Biochemist: A phenylalanine sits in a loop of our target, between a glycine and an aspartate, facing the nanobody. The target is a cysteine hydrolase family protein from Bacillota.

Its sequence is: MSKLLVVVDYQNDFVSGSLGFDGAEELEDPIKNRVLEYLSAGDDVVYTLDTHKDNYLQSNEGHNLPIEHCIIGTKGHELYGSIKDLLKEKKIIYKIYVWI

The starting nanobody is: QVQLQESGGGLVQAGGSLRLSCAASGRTSSIAATGWFRQAPGKEREFVAAITRKGVTTNYADSVKGRFTISRDNAKNTVYLQMNSLKPEDTAVYYCAALDPLGPGREFHYWGQGTQVTVSS

The two are predicted to dock like this:
Amino acid sequence: MSKLLVVVDYQNDFVSGSLGFDGAEELEDPIKNRVLEYLSAGDDVVYTLDTHKDNYLQSNEGHNLPIEHCIIGTKGHELYGSIKDLLKEKKIIYKIYVWI
Amino acid sequence: QVQLQESGGGLVQAGGSLRLSCAASGRTSSIAATGWFRQAPGKEREFVAAITRKGVTTNYADSVKGRFTISRDNAKNTVYLQMNSLKPEDTAVYYCAALDPLGPGREFHYWGQGTQVTVSS
């Protein structure tokens, strides 16, 4: 049974943008190394993106966390740094969760 | 682990001013935003203001815009809420809260004990 690595929401707004924190940039290399480790072992990798529309502040999340972030079409929504290029180069697929 | 301590609450007449402080200690480097919330007796807790660590972005509830100002002193790990033109409707317990984006749910997880602000008419 192969393993699955999920790269969760490593986007500009969680690193250097509106919800960034000190040292978030230092996660780039560990994430990159883990992706390469999984791929070399024949295991699977996918990623997720936090995605909001420009009406975020009127959403349920926006009422509880009234700080705009990861708005579709903005720089803040994009993957951070070399992770963006790595996931594109390795053709890692975007995973959308569907609830029933 | 982050600990938050509010100070600066008290009794003030309508039209007066107070400055609240929120001192953070512990692993403060993971904090992405600090916010102020308030809860009056018998009411739901409501958002007042927030300031982000990196974007230096501020957000305010409509009810306090133009009267309250949030600011941060990074050297002291302290966030301030300057409250001007206070009204009796501002009477509440004011809570400081901190957001750790690595925590579950991306919500304000760390909360202070609260400081009472009472505005008399």
């Amino acid at each position: 049974m192969s393993k699955l690595l999920v790269v969760v929401d490593y986007q500009n707004d969680f690193v250097s943008g509106s919800l960034g924190f000190d040292g978030a940039e230092e996660l780039e290399d560990p994430i990159k190394n883990r992706v390469l480790e999984y791929l070399s072992a024949g295991d699977d990798v996918v990623y997720t993106l936090d995605t909001h529309k420009d009406n975020y502040l009127q959403s349920n999340e926006g009422h509880n966390l009234p700080i705009e972030h990861c708005i579709i079409g903005t720089k803040g929504h994009e993957l951070y740094g070399s992770i963006k290029d790595l996931l594109k180069e390795k053709k890692i697929i975007y995973k959308i969760y569907v609830w029933i | 682990q982050v600990q938050l301590q509010e100070s600066g609450g008290g009794l003030v007449q309508a039209g007066g001013s107070l400055r609240l402080s929120c001192a953070a200690s512990g692993r403060t480097s993971s904090i992405a935003a600090t916010g102020w919330f308030r809860q009056a007796p018998g009411k739901e807790r409501e958002f007042v203001a927030a300031i982000t660590r990196k974007g230096v972005t501020t957000n305010y509830a409509d009810s306090v815009k133009g009267r309250f100002t949030i600011s941060r002193d990074n050297a002291k790990n302290t966030v301030y809420l300057q409250m001007n033109s206070l009204k009796p409707e501002d009477t509440a317990v004011y809570y400081c809260a901190a957001l750790d984006p690595l925590g579950p749910g991306r919500e304000f997880h760390y909360w202070g004990q609260g400081t009472q602000v009472t505005v008399s008419s």

Structural biologist: That is target F21, numbering each chain sequentially rather than by an antibody scheme. The nanobody meets both that loop and a second one carrying target L65, P66 and I67. Every structure and outcome here is a computed prediction, untested by experiment. Mutations are always in the nanobody, and each mutant is built on and compared with the baseline, the best design so far.

Biochemist: In CDR1, A33 grazes target I67. In CDR3, L99 rests on target L19 and L65, while R106 touches target F14 and forms a salt bridge with D9. Is A33V+L99F+R106L something I'd regret ordering?

Structural biologist: No, predicted binding improves, and it becomes the baseline. V33 settles against target I67, F99 keeps the leucine's partners, and L106 meets target F14, E61 and L65. Added hydrophobic packing may outweigh the lost salt bridge, though no single mutation can take the credit.

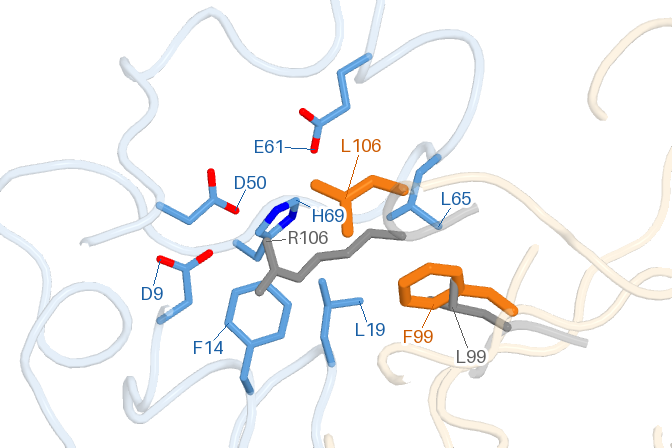
R106L and L99F, with old side chains gray, new ones orange, and target residues including D9, F14, L19 and L65 blue. The close-ups each come from a single predicted structure, whose polar contacts are dashed; the text follows the consensus of the predictions, so the two can differ.

Biochemist: S29 makes a backbone hydrogen bond with target D22, G55 in CDR2 has no lasting partner, and L106 has those three. What happens to binding with S29G+G55V+L106I?

Structural biologist: It improves in the prediction, so we carry all three forward. G29 loses the hydrogen bond, I106 keeps the same partners, and V55 reaches target G17. Nanobody R53 also packs against target D22, so the added contacts may compensate.

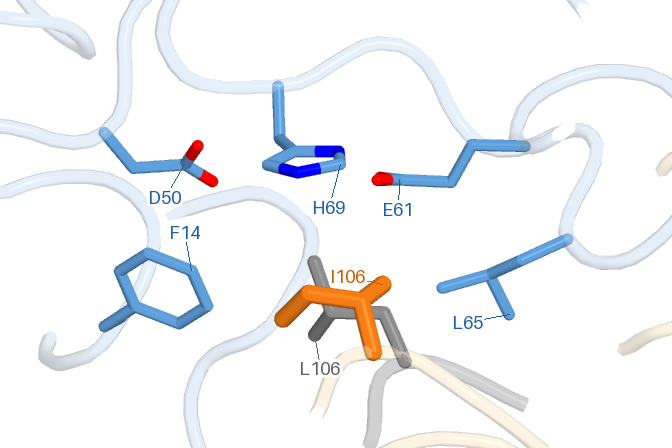
L106I beside target F14, E61, L65 and H69.

Biochemist: G29 skims target F21 and D22, R53 in CDR2 pairs with that aspartate, and F99 lies on target L19 and L65. Gain, loss or no change from G29V+R53K+F99Y?

Structural biologist: A predicted loss. V29 touches target D22, K53 keeps the salt bridge without the packing, and Y99 retains both leucines. Its hydroxyl may suit those nonpolar neighbours poorly, but the contacts give no clear cause.

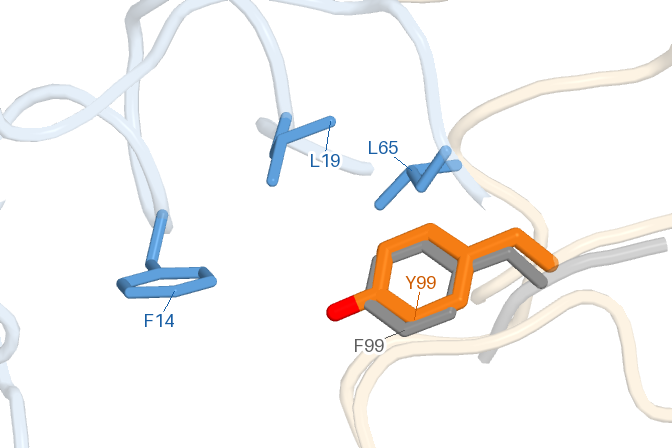
F99Y beside target F14, L19 and L65.

Biochemist: S30 touches target F21, V33 touches I67, and R53 holds D22. Would I regret ordering S30Y+V33S+R53I?

Structural biologist: Probably; predicted binding gets much worse. Y30 still meets target F21, but S33 hardly reaches I67 and I53 has no stable contact. Giving up a charge pair and a hydrophobic contact together is the likely cost.

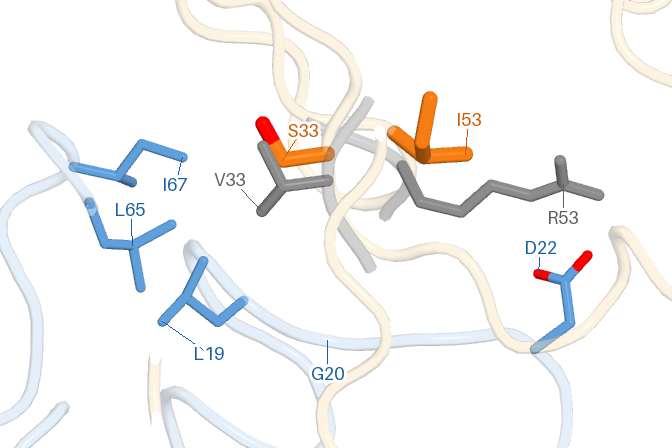
V33S and R53I with target L19, D22, L65 and I67.

Biochemist: A32 in CDR1 sits on target L19, V56 in CDR2 has no regular partner, and I106 meets target F14, E61 and L65. What happens if we go with A32R+V56G+I106L?

Structural biologist: Modelled binding gets much weaker. R32 hydrogen-bonds to the backbone of target L19 and touches F21, but L106 keeps only E61, and nanobody R53 loses its salt bridge. Those losses may explain it, though I can't assign them to one mutation.

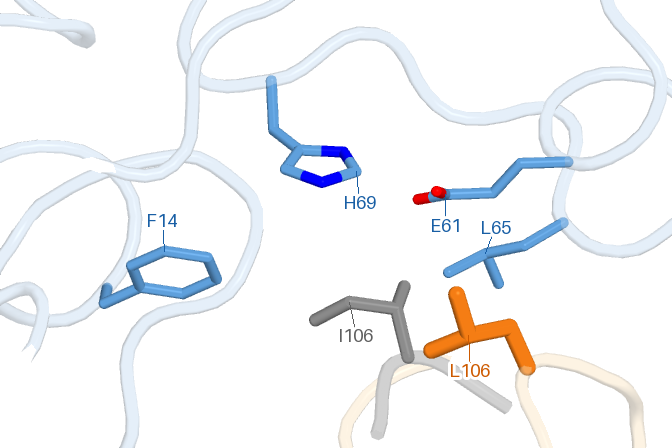
I106L among target F14, E61, L65 and H69.

Biochemist: From the same A32 and V56, with F99 on target L19 and L65, is A32R+V56G+F99L a gain, a loss or no change?

Structural biologist: A computed loss. R32 again bonds to the target backbone, but L99 touches only L65, and nanobody S30 and L102 leave target F21. Reduced packing could be responsible, or G56, shared with the previous mutant, might loosen CDR2.

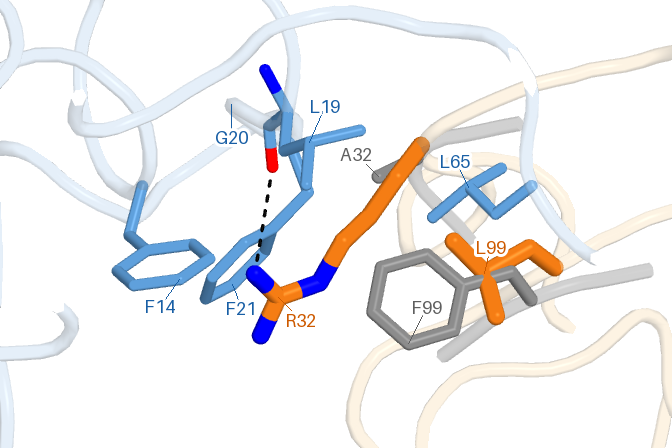
A32R and F99L with target F14, L19, F21 and L65.

Biochemist: A32 contacts target L19, T52 in CDR2 contacts I67, and P101 in CDR3 contacts F21. Is A32R+T52S+P101A an order I'd regret?

Structural biologist: No, it is predicted to bind better and becomes the baseline. R32 hydrogen-bonds to the backbones of target F14 and L19 while lying against L19 and F21. S52 shifts to target S18, A101 keeps F21, and G29 recovers the backbone bond to D22. Arginine can both pack and donate hydrogen bonds, which plausibly suits this loop, but the previous two mutants show that the accompanying mutations matter.

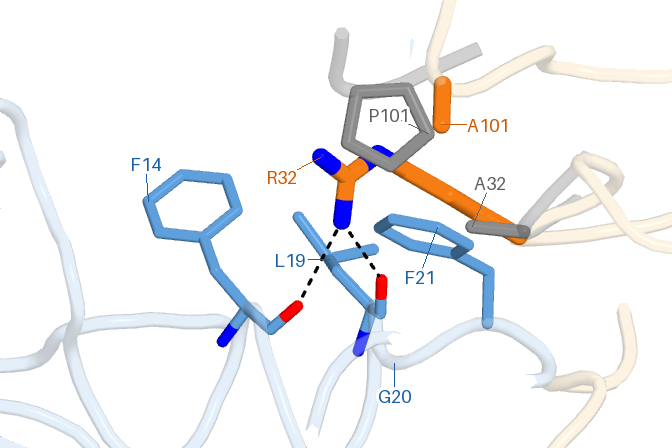
A32R and P101A against target F14, L19, G20 and F21.

Biochemist: R32 now holds that loop, V33 touches target L65 and I67, and A50 in CDR2 also touches I67. What does R32I+V33I+A50Y do to binding?

Structural biologist: Predicted binding falls sharply. The nanobody can't be placed reliably, so there are no contacts to interpret. Isoleucine can't replace arginine's side-chain hydrogen bonds, and tyrosine might crowd target I67, but that is conjecture.

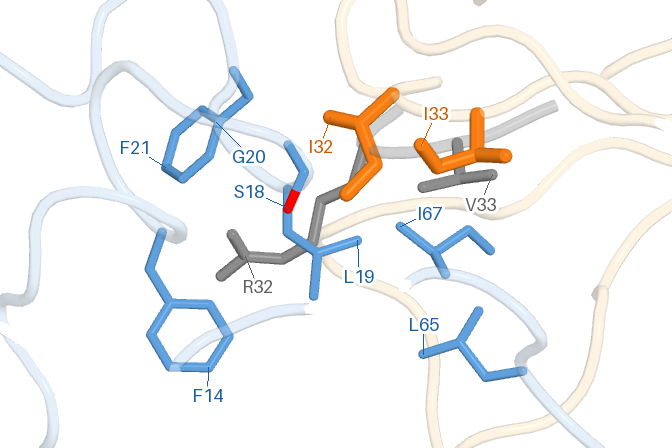
R32I and V33I with target F14, L19, F21, L65 and I67.

Biochemist: S30 brushes target F21, V55 rests on G17, and I106 now reaches just E61 and L65. Gain, loss or no change from S30I+V55A+I106F?

Structural biologist: A predicted gain, and our new baseline. I30 and A55 behave like their predecessors, and V33 lets go of target L65. F106, however, spans target F14, L19, E61, L65 and H69. The ring probably fills the space between the two loops better, although it isn't tested alone.

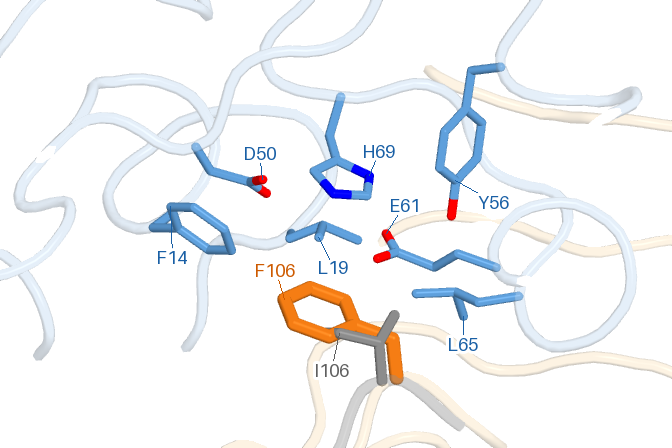
I106F among target F14, L19, E61, L65 and H69.

Biochemist: With F106 in that pocket, G29 bonded to target D22 and S52 on target S18, would I regret G29S+S52T+F106P?

Structural biologist: Probably; binding is expected to worsen. S29 keeps the backbone bond and T52 adds target I67, but P106 reaches only E61 and L65. Proline seems too compact to replace the aromatic ring.

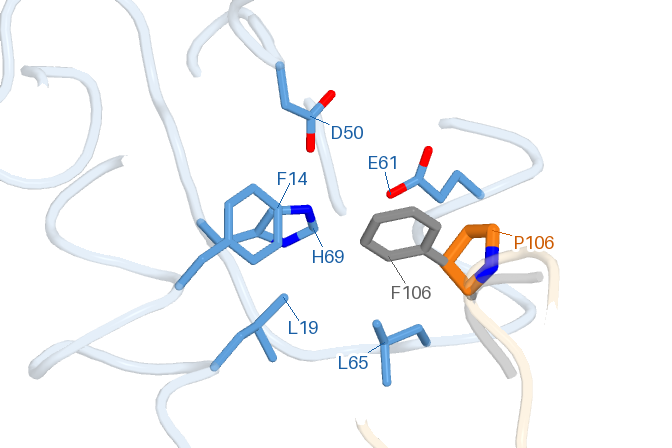
F106P with target F14, L19, E61, L65 and H69.

Biochemist: G29 bonds to target D22, R32 bonds to F14 and L19, and F108 in CDR3 leans on L65. What happens with G29Q+R32P+F108I?

Structural biologist: Binding gets far weaker in the prediction. Q29 preserves the backbone bond, but P32 merely touches target L19, and I108 leaves L65 and grazes N64. Nanobody F99 also loses target L19, and F106 loses H69. The grip on both loops appears to suffer.

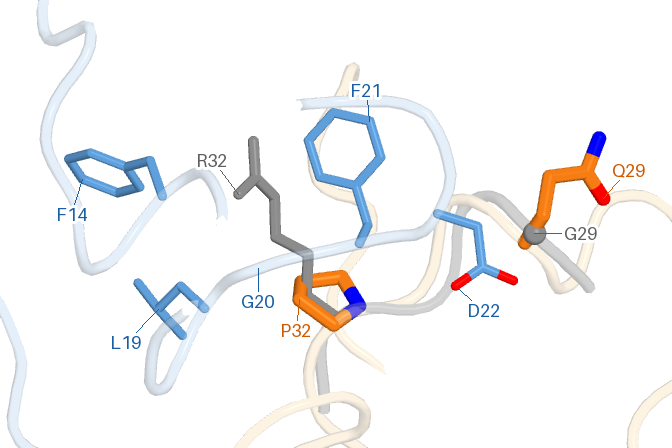
R32P and G29Q beside target F14, L19, F21 and D22.

Biochemist: V33 sits on target I67, R53 pairs with D22, and F106 fills its pocket. Gain, loss or no change from V33L+R53S+F106T?

Structural biologist: A large predicted loss. L33 adds target L19 and L65, but S53 has no salt bridge and T106 retains only E61 and L65. Nanobody K54 also loses its hydrogen bond to target F21. The extra packing apparently can't repay those losses.

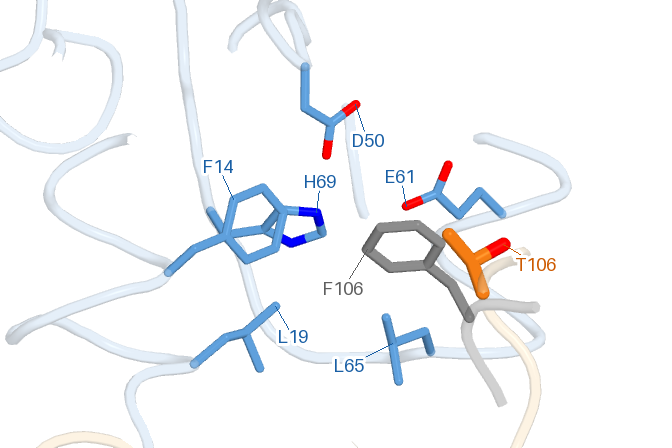
F106T with target F14, L19, E61, L65 and H69.

Biochemist: Next to R53 and its salt bridge, K54 pairs with target E25 and bonds to the backbones of V15 and F21. F108 touches target L65. Would I regret ordering R53Q+K54W+F108W?

Structural biologist: Probably; computed binding is much worse. W108 keeps target L65 and adds a hydrogen bond to the N64 backbone. But Q53 only brushes target G20, and W54 lies across G20, F21 and D22 without lysine's polar bonds. This acidic patch likely needs positive partners.

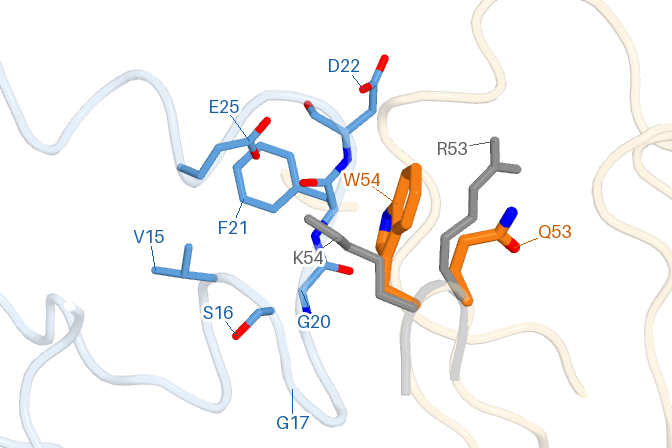
K54W and R53Q with target V15, G20, F21, D22 and E25.

Biochemist: R32 bonds to the target backbone, A55 touches target G17, and E107 in CDR3 skims N64 and L65. What happens if we choose R32I+A55W+E107L?

Structural biologist: Predicted binding weakens greatly. I32 still packs against target L19 and F21 but makes no hydrogen bonds, and G29 loses its bond to D22. W55 scarcely meets target S16 and G17, while L107 contacts N64. Hydrophobic bulk seems a poor substitute for those backbone bonds.

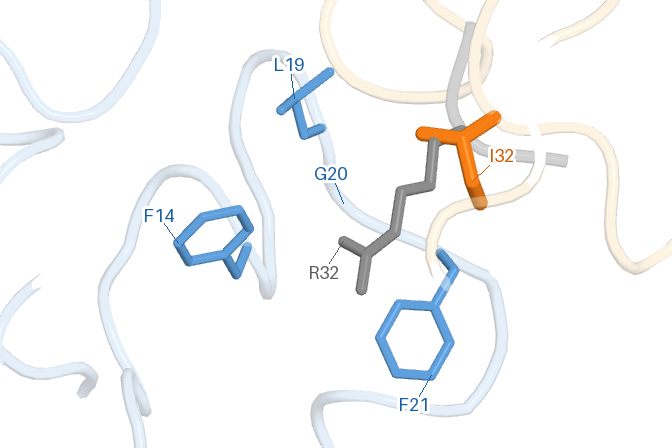
R32I beside target F14, L19, G20 and F21.

Biochemist: R32 holds target F14 and L19, S52 meets S18, and A55 meets G17. Gain, loss or no change from R32H+S52D+A55G?

Structural biologist: A large computed loss, with no trustworthy arrangement of the complex to explain it. Histidine may be too short for arginine's bonds, and aspartate adds negative charge near an acidic loop.

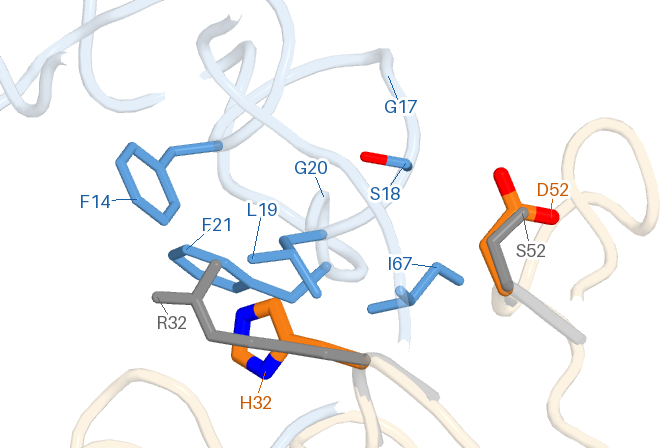
R32H and S52D with target F14, S18, L19, F21 and I67.

Biochemist: V33 contacts target I67, F106 occupies the pocket, and F108 contacts target L65. Is V33N+F106H+F108I one I'd regret?

Structural biologist: Probably; expected binding is far worse, and the nanobody's position is too uncertain to read contacts. I suspect that more polar residues at 33 and 106, plus a smaller one at 108, match this hydrophobic surface badly.

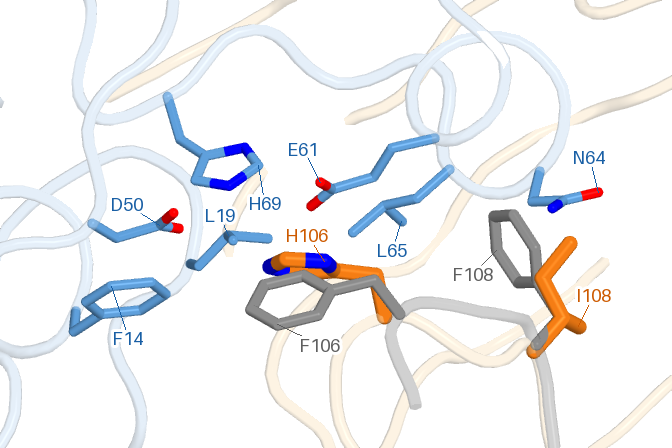
F106H and F108I with target F14, L19, N64, L65 and H69.

Biochemist: A55 rests on target G17, and F106 and F108 share target L65. What happens to binding with A55V+F106I+F108T?

Structural biologist: It drops steeply in the prediction, and no dependable binding geometry emerges. V55 and I106 both belong to earlier baselines, which casts suspicion on F108T, or on removing both rings at once.

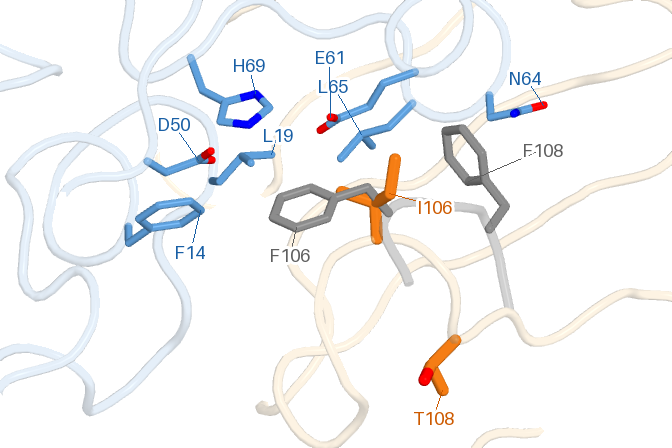
F106I and F108T with target F14, L19, N64, L65 and H69.

Biochemist: G29 bonds to target D22, A101 touches F21, and F108 touches L65. Gain, loss or no change from G29A+A101N+F108P?

Structural biologist: A large modelled loss. A29 keeps the bond, but N101 loses steady contact and P108 only grazes target N64. Nanobody R32 loses its bond to target F14, F106 slips off that residue, and F99 leaves L19. The CDR3 mutations may be disturbing their neighbours.

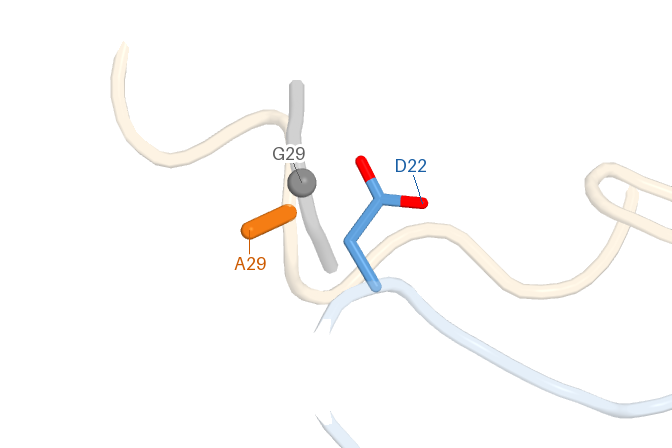
G29A beside target D22.

Biochemist: G29 has its bond to target D22, A55 sits on G17, and F106 spans the pocket. Would I regret ordering G29S+A55V+F106L?

Structural biologist: Probably; predicted binding gets worse. S29 keeps the bond and V55 adds target S18, but L106 gives up F14, L19 and H69. Hydrophobicity alone seems unable to match the ring's reach.

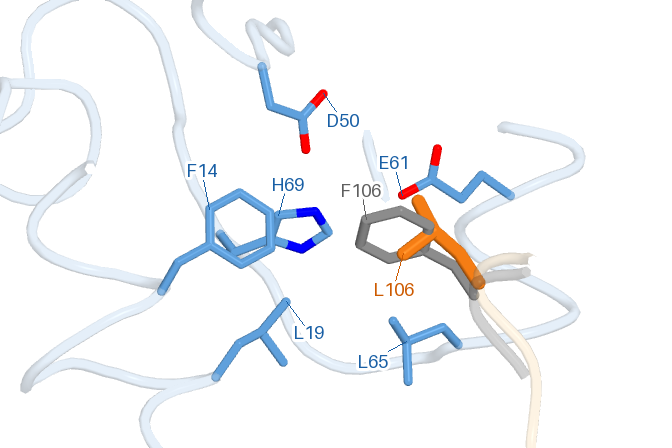
F106L among target F14, L19, E61, L65 and H69.

Biochemist: Which design comes out best overall?

Structural biologist: The baseline carrying S29G+S30I+A32R+A33V+T52S+G55A+L99F+P101A+R106F. It is predicted to bind far better than the starting nanobody, and its interface is modelled with confidence.

Its sequence is: QVQLQESGGGLVQAGGSLRLSCAASGRTGIIRVTGWFRQAPGKEREFVAAISRKAVTTNYADSVKGRFTISRDNAKNTVYLQMNSLKPEDTAVYYCAAFDALGPGFEFHYWGQGTQVTVSS

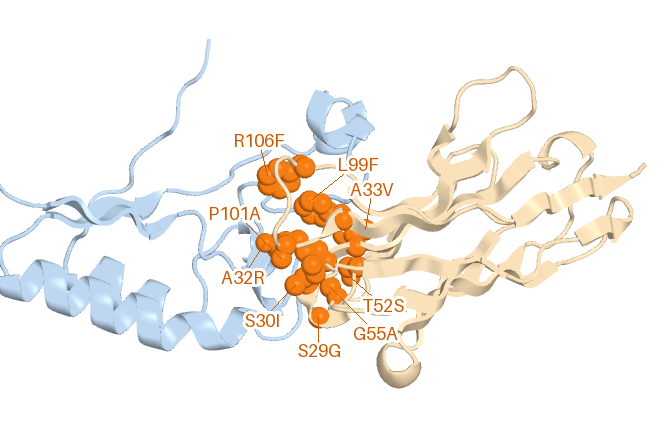
The whole final complex, with the target pale blue, the nanobody pale orange, and side chains that differ from the start as orange spheres.

Biochemist: So what does this target want from a binder?

Structural biologist: The mutations come in groups, so each preference is an inference. Around target F14, L19, L65 and I67, the predictions favor hydrophobic packing: phenylalanine at nanobody positions 99, 106 and 108, with valine at 33. Around target F21, they favor long, positive side chains: R32 bonding to the target backbone, R53 pairing with D22, and K54 engaging both the backbone and E25. Nanobody F47 and N59 contact target P66, but their alternatives are untested.

Small residues serve at nanobody positions 29, 50, 52, 55 and 101, with 29 bonding through its backbone. The predictions disfavor mutants that remove the positive charges at 53 and 54, replace R32 once it is established, put polar residues at 33, shrink the rings at 106 and 108, or add large aromatics at 50 or 55.